Biochemist: What are the target and the starting design?

Structural biologist: The target is a mannose-6-phosphate isomerase from Bacteroidota, possibly a single domain of it: MSIHNKVIHKHLHEVNEFLAGDHTRLREVLHPANDNVELPYSLAHARLEPGAASLPHRLQKSDELYYFLEGRGALHVEEAVYPVQAGDAVLVPAGALQHLENTGQDQLTFLCIVSPPWSEAEEKVEQHRR

The binder starts as this nanobody: QVQLVESGGGLVQAGGSLRLSCGASGTDISNYGMGWYRQASGKQRELVASIPSGGGIFYADSVKGRFTISRDNAKNTVYLQMNSLKPEDTAVYYCKAYKVEGYTVDLYWGQGTQVTVSS

Computed backbone of the complex, before any changes:
């Protein structure tokens, strides 16, 4: 992989959106695999329609930082429930079971910063033998 | 004061079925998200199924296809239909209710009902 030290400038509407495995709609705004750059994190823009929820999952090695842009929801981390709305940030540590629920009547829009960068291999949708 | 009371647990042979009920009092659960958790002896409590107030039902992979969560708001009750039970489903099952309002959350747990699945 060639690594270039340059300014990377993205316009959100030009980043493709797709339906992720956890049923959120994602745009991978910055990711080392996509942008041919060394980054210690990845940045995604995500949205959930009213009444939708992401699938519960764990990231084995990465922290996930949520920053909320619009809407309101419930972020479930293990047994706890955190109310979230625009301007809120929640850091979910590696290994914690998490999922996000849109509890509002509008679209829930947020950023996900994942460090080390998100990969499908580290994500576990459900894992418990305890 | 909101109270959740689980019932319907018991001893059942592997492959059998049980229906758990969680009756709520002190509030109308139609505005609450509801969920079932379970805790096996010596283990951490884990999510089994969730039914938010606005829909969007979730199941843990270990129970998907075998368990069904439902709610009857007129009876102020949430259910967990458990089919094709396995010994690893043995646990205390807890009902959870939550409601998010602004910066606060109302969160309630029941006292649990034991499910034991014999091989």
């Amino acid at each position: 992989m060639s690594i270039h030290n340059k300014v990377i400038h993205k316009h959100l509407h030009e980043v493709n959106e797709f339906l992720a495995g956890d049923h959120t709609r994602l745009r991978e705004v910055l990711h080392p695999a996509n942008d041919n750059v060394e980054l210690p994190y990845s940045l995604a823009h995500a949205r959930l329609e009213p009444g939708a929820a992401s699938l519960p999952h764990r990231l084995q090695k990465s922290d996930e930082l949520y920053y909320f842009l619009e809407g309101r929801g419930a972020l479930h981390v293990e047994e706890a429930v955190y109310p979230v709305q625009a301007g809120d940030a929640v850091l979910v540590p590696a290994g914690a079971l998490q999922h996000l629920e849109n509890t509002g009547q509008d679209q829930l829009t947020f950023l996900c910063i994942v460090s080390p960068p998100w990969s499908e291999a580290e994500e576990k949708v459900e894992q418990h033998r305890r | 004061q909101v109270q959740l009371v689980e019932s319907g647990g018991g001893l059942v042979q592997a492959g059998g079925s049980l229906r758990l009920s969680c009756g709520a009092s002190g509030t109308d659960i139609s505005n609450y998200g509801m969920g079932w958790y379970r805790q096996a002896s010596g283990k951490q409590r884990e999510l089994v199924a969730s039914i938010p107030s606005g829909g969007g039902i979730f199941y843990a992979d270990s129970v998907k296809g075998r368990f069904t969560i439902s709610r009857d708001n007129a009876k102020n009750t949430v259910y967990l239909q458990m089919n094709s039970l396995k010994p690893e489903d043995t646990a205390v099952y807890y009902c959870k209710a939550y409601k998010v309002e602004g910066y606060t959350v109302d969160l309630y747990w029941g006292q649990g009902t034991q499910v034991t699945v014999s091989s």

Numbering is sequential along each chain, not by an antibody scheme. All structures and binding effects here are computed, and none has been tested experimentally.

Biochemist: How does it sit?

Structural biologist: CDR3 lies across the target's strands, from H76 and V81 to Q85 and E101, while CDR2 touches target P56 and E101. The binder's framework R45 forms a salt bridge with target E79, and its E46 and D61 lie near the like-charged target E126.

Biochemist: In the binder's CDR3, V105 rests against target V81. What does V105L do?

Structural biologist: It is predicted to bind far better and becomes the running best. Leucine keeps target V81 and also reaches P83, so the longer side chain probably covers more of this nonpolar patch. The gain comes despite losses elsewhere, including binder Y103's hydrogen bond to target Q85.

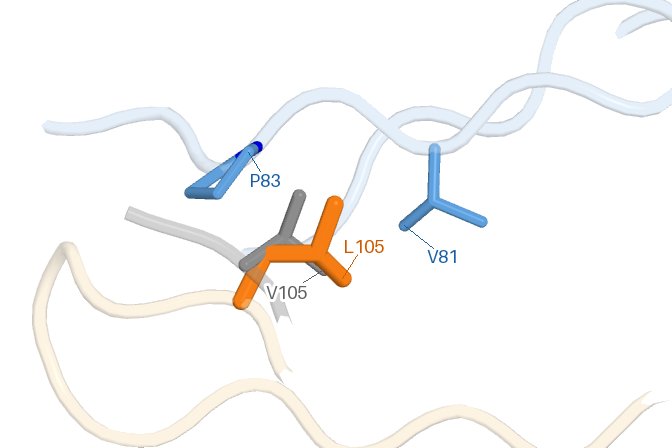
V105L beside target V81 and P83, with the old side chain gray, the new one orange and target residues blue. Each close-up shows one of several predicted models, with close polar atoms joined by dashes; the text counts only contacts that most of the models share.

Biochemist: What about P52Y with I57K in CDR2? The proline only grazes target E101, and the isoleucine has no steady contact.

Structural biologist: The pair outperforms the running best in silico and is carried forward. Y52 lies against target A53, H99 and E101 and hydrogen-bonds to H99, while K57 just brushes target H128. Binder Y103 also regains its bond to target Q85. The tyrosine's added surface is a plausible cause, but neither mutation is isolated.

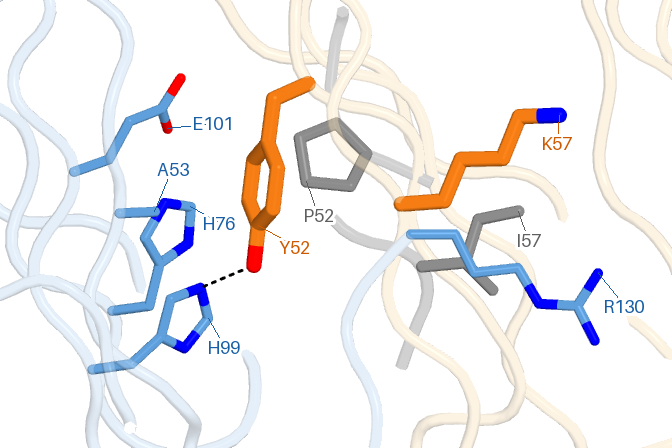
P52Y and I57K, with target A53, H76, H99, E101 and R130.

Biochemist: Suppose Y52I replaces that tyrosine, and F58A replaces a ring touching target P56 and E126.

Structural biologist: The variant comes out about level, so the running best stands. I52 keeps only target E101, and A58 only P56. Binder L47 gains contact with target L97, which may compensate. Apparently neither ring is indispensable, nor is the hydrogen bond to target H99.

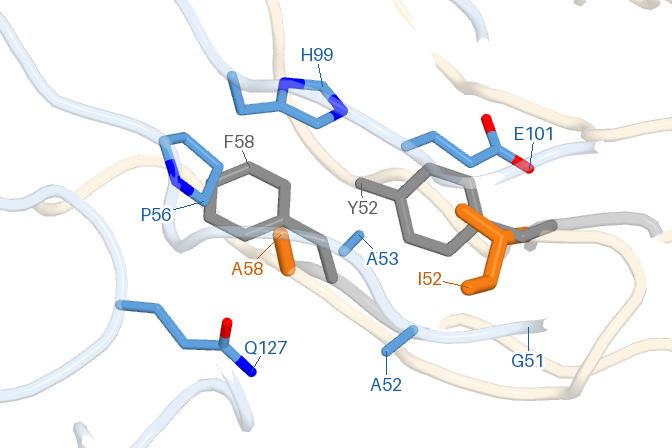
Y52I and F58A, with target residues including A53, P56, H99 and E101.

Biochemist: Binder K96 hydrogen-bonds to the backbone of target E79. How does K96N fare?

Structural biologist: It is predicted to destabilize the complex severely and is dropped. Asparagine makes no steady contact, and binder L107 loses its hold on target V81. Since this is a single mutation, the loss belongs to position 96. Asparagine is probably too short to reach that backbone, and it lacks a positive charge to suit the acidic loop.

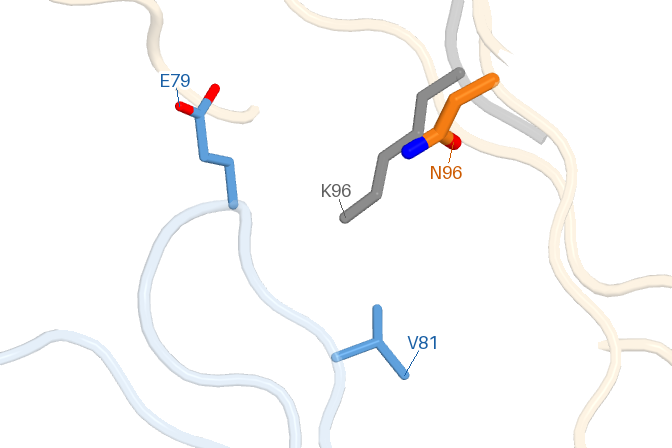
K96N near target E79 and V81.

Biochemist: And V100F with Y103L? The valine sits on target P83, while the tyrosine now lies against target Q85 and D88, hydrogen-bonding to both.

Structural biologist: That variant is predicted to bind far worse and is set aside. The model finds no reliable placement for it, so there are no new contacts to read. Leucine cannot make the tyrosine's side-chain hydrogen bonds, and phenylalanine may crowd target P83, but either could be responsible.

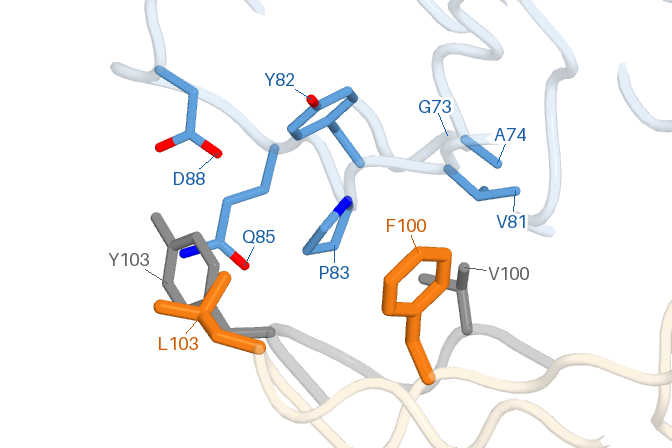
V100F and Y103L, with target residues including P83, Q85 and D88.

Biochemist: Take S53R with V100A. The serine is at the fringe of target E101, and the valine again starts on target P83.

Structural biologist: This underperforms in silico and is not kept. R53 only skims target E101 and T103, forming no salt bridge. A100 still touches target P83, but binder Y103 loses target D88. A smaller side chain may support CDR3 less well, although the arginine could also contribute.

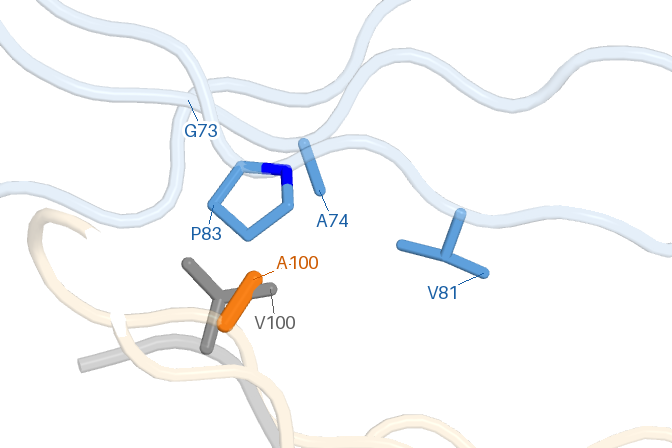
V100A, with target G73, A74, V81 and P83.

Biochemist: What happens with Y52R and G102Y? Y52 contacts target A53, H99 and E101, and the CDR3 glycine lightly touches target R72 and P83.

Structural biologist: The pair comes out far behind in the prediction, with no dependable binding arrangement, and is discarded. Arginine may fit poorly where an uncharged side chain sat, or the loop may need glycine's small size and flexibility. The effects cannot be separated.

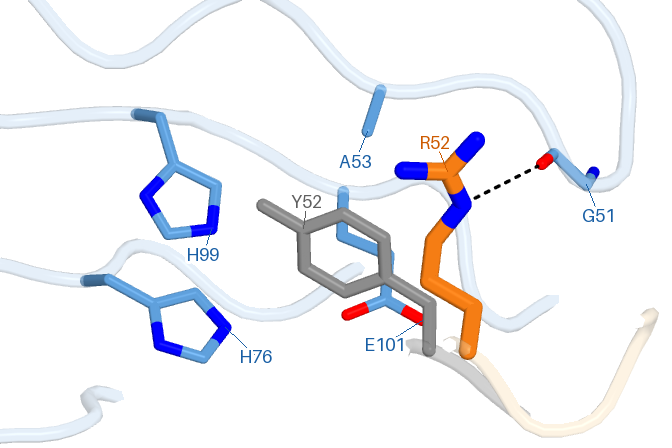
Y52R, with target residues including A53, H99 and E101.

Biochemist: How about Y59H with L105I? Y59 skirts target Q127 and H128, and L105 covers target V81 and P83.

Structural biologist: Predicted binding is essentially unchanged, and the running best stays. H59 has no steady contact, while I105 reaches both of leucine's partners. That suggests either side chain can span the patch. Binder Y103 loses its hydrogen bond to target D88 without an evident net cost.

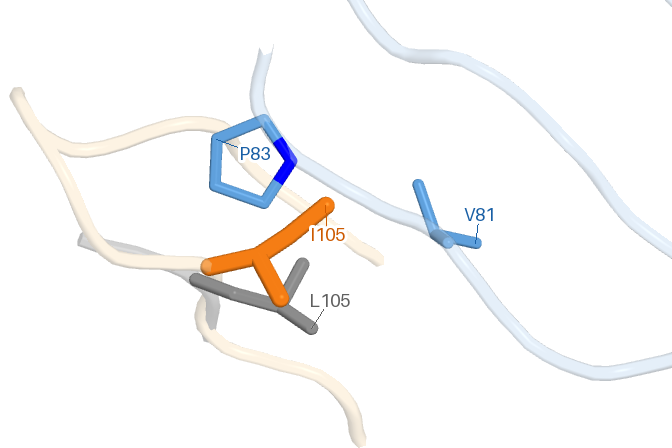
L105I beside target V81 and P83.

Biochemist: Consider S53I with F58W. The serine hardly meets target E101, and the phenylalanine touches target P56 and E126.

Structural biologist: Together they are predicted to stabilize the complex, giving a new running best. I53 leans on target T103 and makes a backbone hydrogen bond to target E101, while W58 keeps P56. A branched side chain might settle the CDR2 backbone, and tryptophan offers proline a broad face, but neither earns the credit alone.

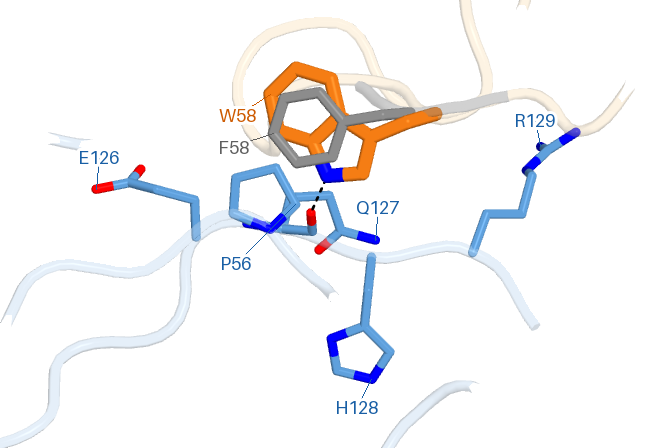
F58W, with target P56 and E126 through R129.

Biochemist: What of D28T with G54K? D28 in CDR1 has no steady contact, and G54 just brushes target G51 and E101.

Structural biologist: The prediction is roughly a tie, so neither is adopted here. T28 also stays clear of the target. K54 rests on target G51, and binder I53 gains side-chain contact with target E101, yet these additions bring no clear benefit.

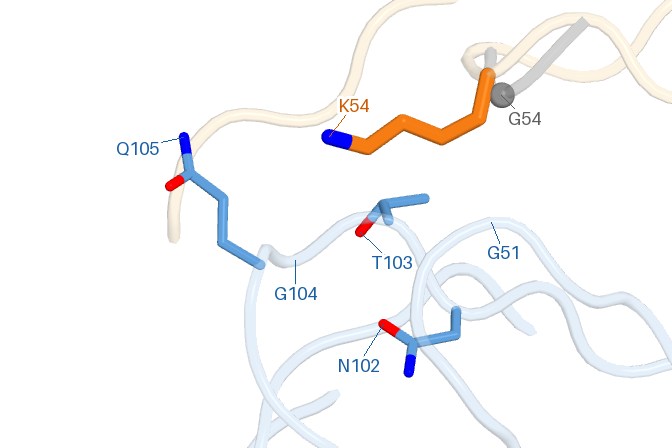
G54K, with target G51 and N102 through Q105.

Biochemist: And Y98L with Y103M? Y98 lies against target H76, V81 and E101 and hydrogen-bonds to E101, while Y103 bonds to target Q85 and D88.

Structural biologist: This underperforms badly in silico and is dropped, with the binder's position left uncertain. Both replacements remain hydrophobic but give up a flat ring and a hydroxyl. I infer that this partly polar surface needs those features at one or both sites.

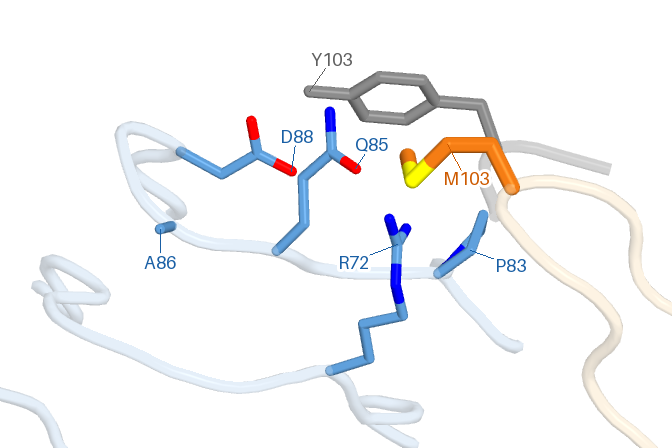
Y103M, with target residues including P83, Q85 and D88.

Biochemist: Suppose Y98H replaces that same tyrosine on target H76, V81 and E101, while L107W replaces a leucine touching target V81.

Structural biologist: The variant is predicted to bind much worse and is not kept. Its placement is unreliable, so any reason is tentative. Histidine may be too short to reproduce the bond to target E101, or tryptophan too bulky beside V81.

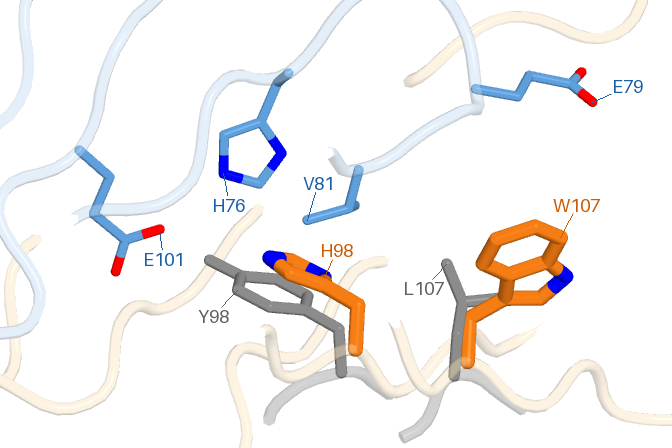
Y98H and L107W laid onto the earlier design's pose, with target H76, E79, V81 and E101.

Biochemist: What about I53H with Y59G? I53 touches target T103 and bonds through its backbone to target E101, while Y59 now has no steady contact.

Structural biologist: It performs about equally in silico, leaving the running best in place. H53 only grazes target E101, and G59 brushes target Q127. Binder W58 picks up target E126 and binder V100 picks up target A74, perhaps offsetting what position 53 loses.

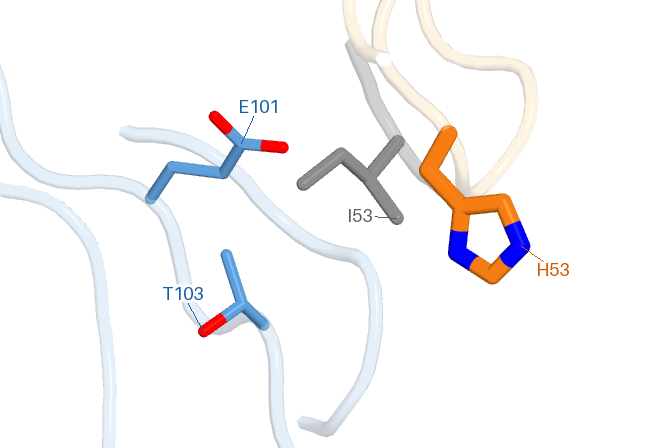
I53H near target E101 and T103.

Biochemist: How does M34F do with G54K? M34 in CDR1 has no steady target contact, and G54 sits at the edge of target G51 and E101.

Structural biologist: This pair comes out ahead in the prediction and becomes the running best. K54 lies against target G51 and T103, and binder W58 gains target E126. F34 makes no steady contact, so contacts don't explain its role. Because G54K gives a tie alongside D28T, phenylalanine may help from within the nanobody, though neither mutation is tried alone.

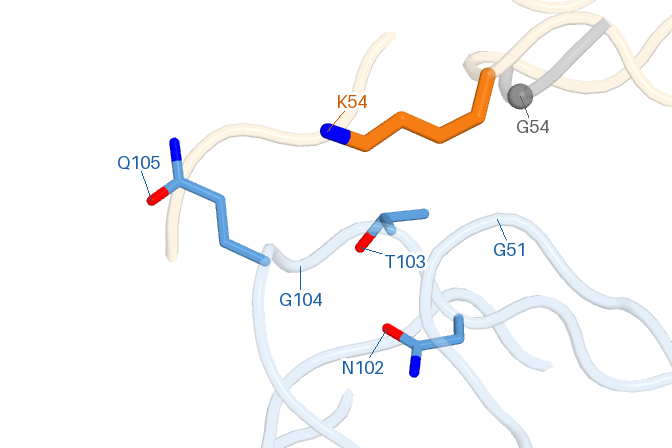
G54K beside target G51, N102, T103, G104 and Q105.

Biochemist: And Y52D with L107F? Y52 touches target A53, H99 and E101, and L107 sits on target V81.

Structural biologist: They are predicted to destabilize the complex greatly, leaving no trustworthy placement, and are dropped. Aspartate could be repelled by target E101, and a ring at 107 may be too large, as suspected for tryptophan. Either or both could be at fault.

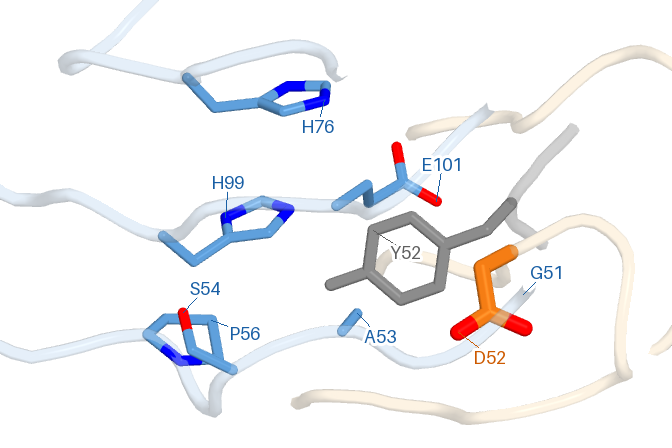
Y52D, with target residues including A53, H99 and E101.

Biochemist: Which design is best overall?

Structural biologist: The one combining M34F, P52Y, S53I, G54K, I57K, F58W and V105L. It has a confidently modelled interface and is predicted to bind far better than the start: QVQLVESGGGLVQAGGSLRLSCGASGTDISNYGFGWYRQASGKQRELVASIYIKGGKWYADSVKGRFTISRDNAKNTVYLQMNSLKPEDTAVYYCKAYKVEGYTLDLYWGQGTQVTVSS

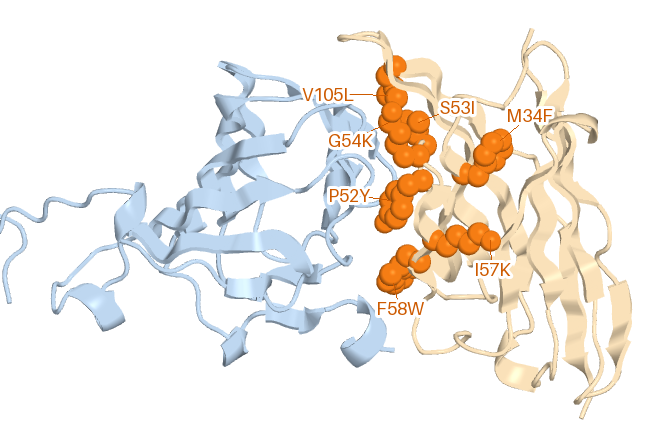
The final complex, with the target pale blue, the binder pale orange and side chains that differ from the start as orange spheres.

Biochemist: So what does this target want from a binder?

Structural biologist: The predictions most clearly favor leucine or isoleucine at binder position 105, spanning target V81 and P83, and lysine at 96, reaching the backbone of target E79. Paired mutations also support keeping Y98 against target H76, V81 and E101, Y103 against target Q85 and D88, and the medium-sized nonpolar V100 and L107 on target P83 and V81.

CDR2 appears more forgiving. The favored combination has Y52 by target H99, I53 and K54 along the stretch from target E101 to T103, and W58 on target P56, with F34 in CDR1 away from the interface.

The predictions disfavor shortening K96 to asparagine. They also caution against replacing Y98 or Y103, putting a charge at 52, or adding rings at 100, 102 or 107, though each of those warnings rests on mutations made in pairs.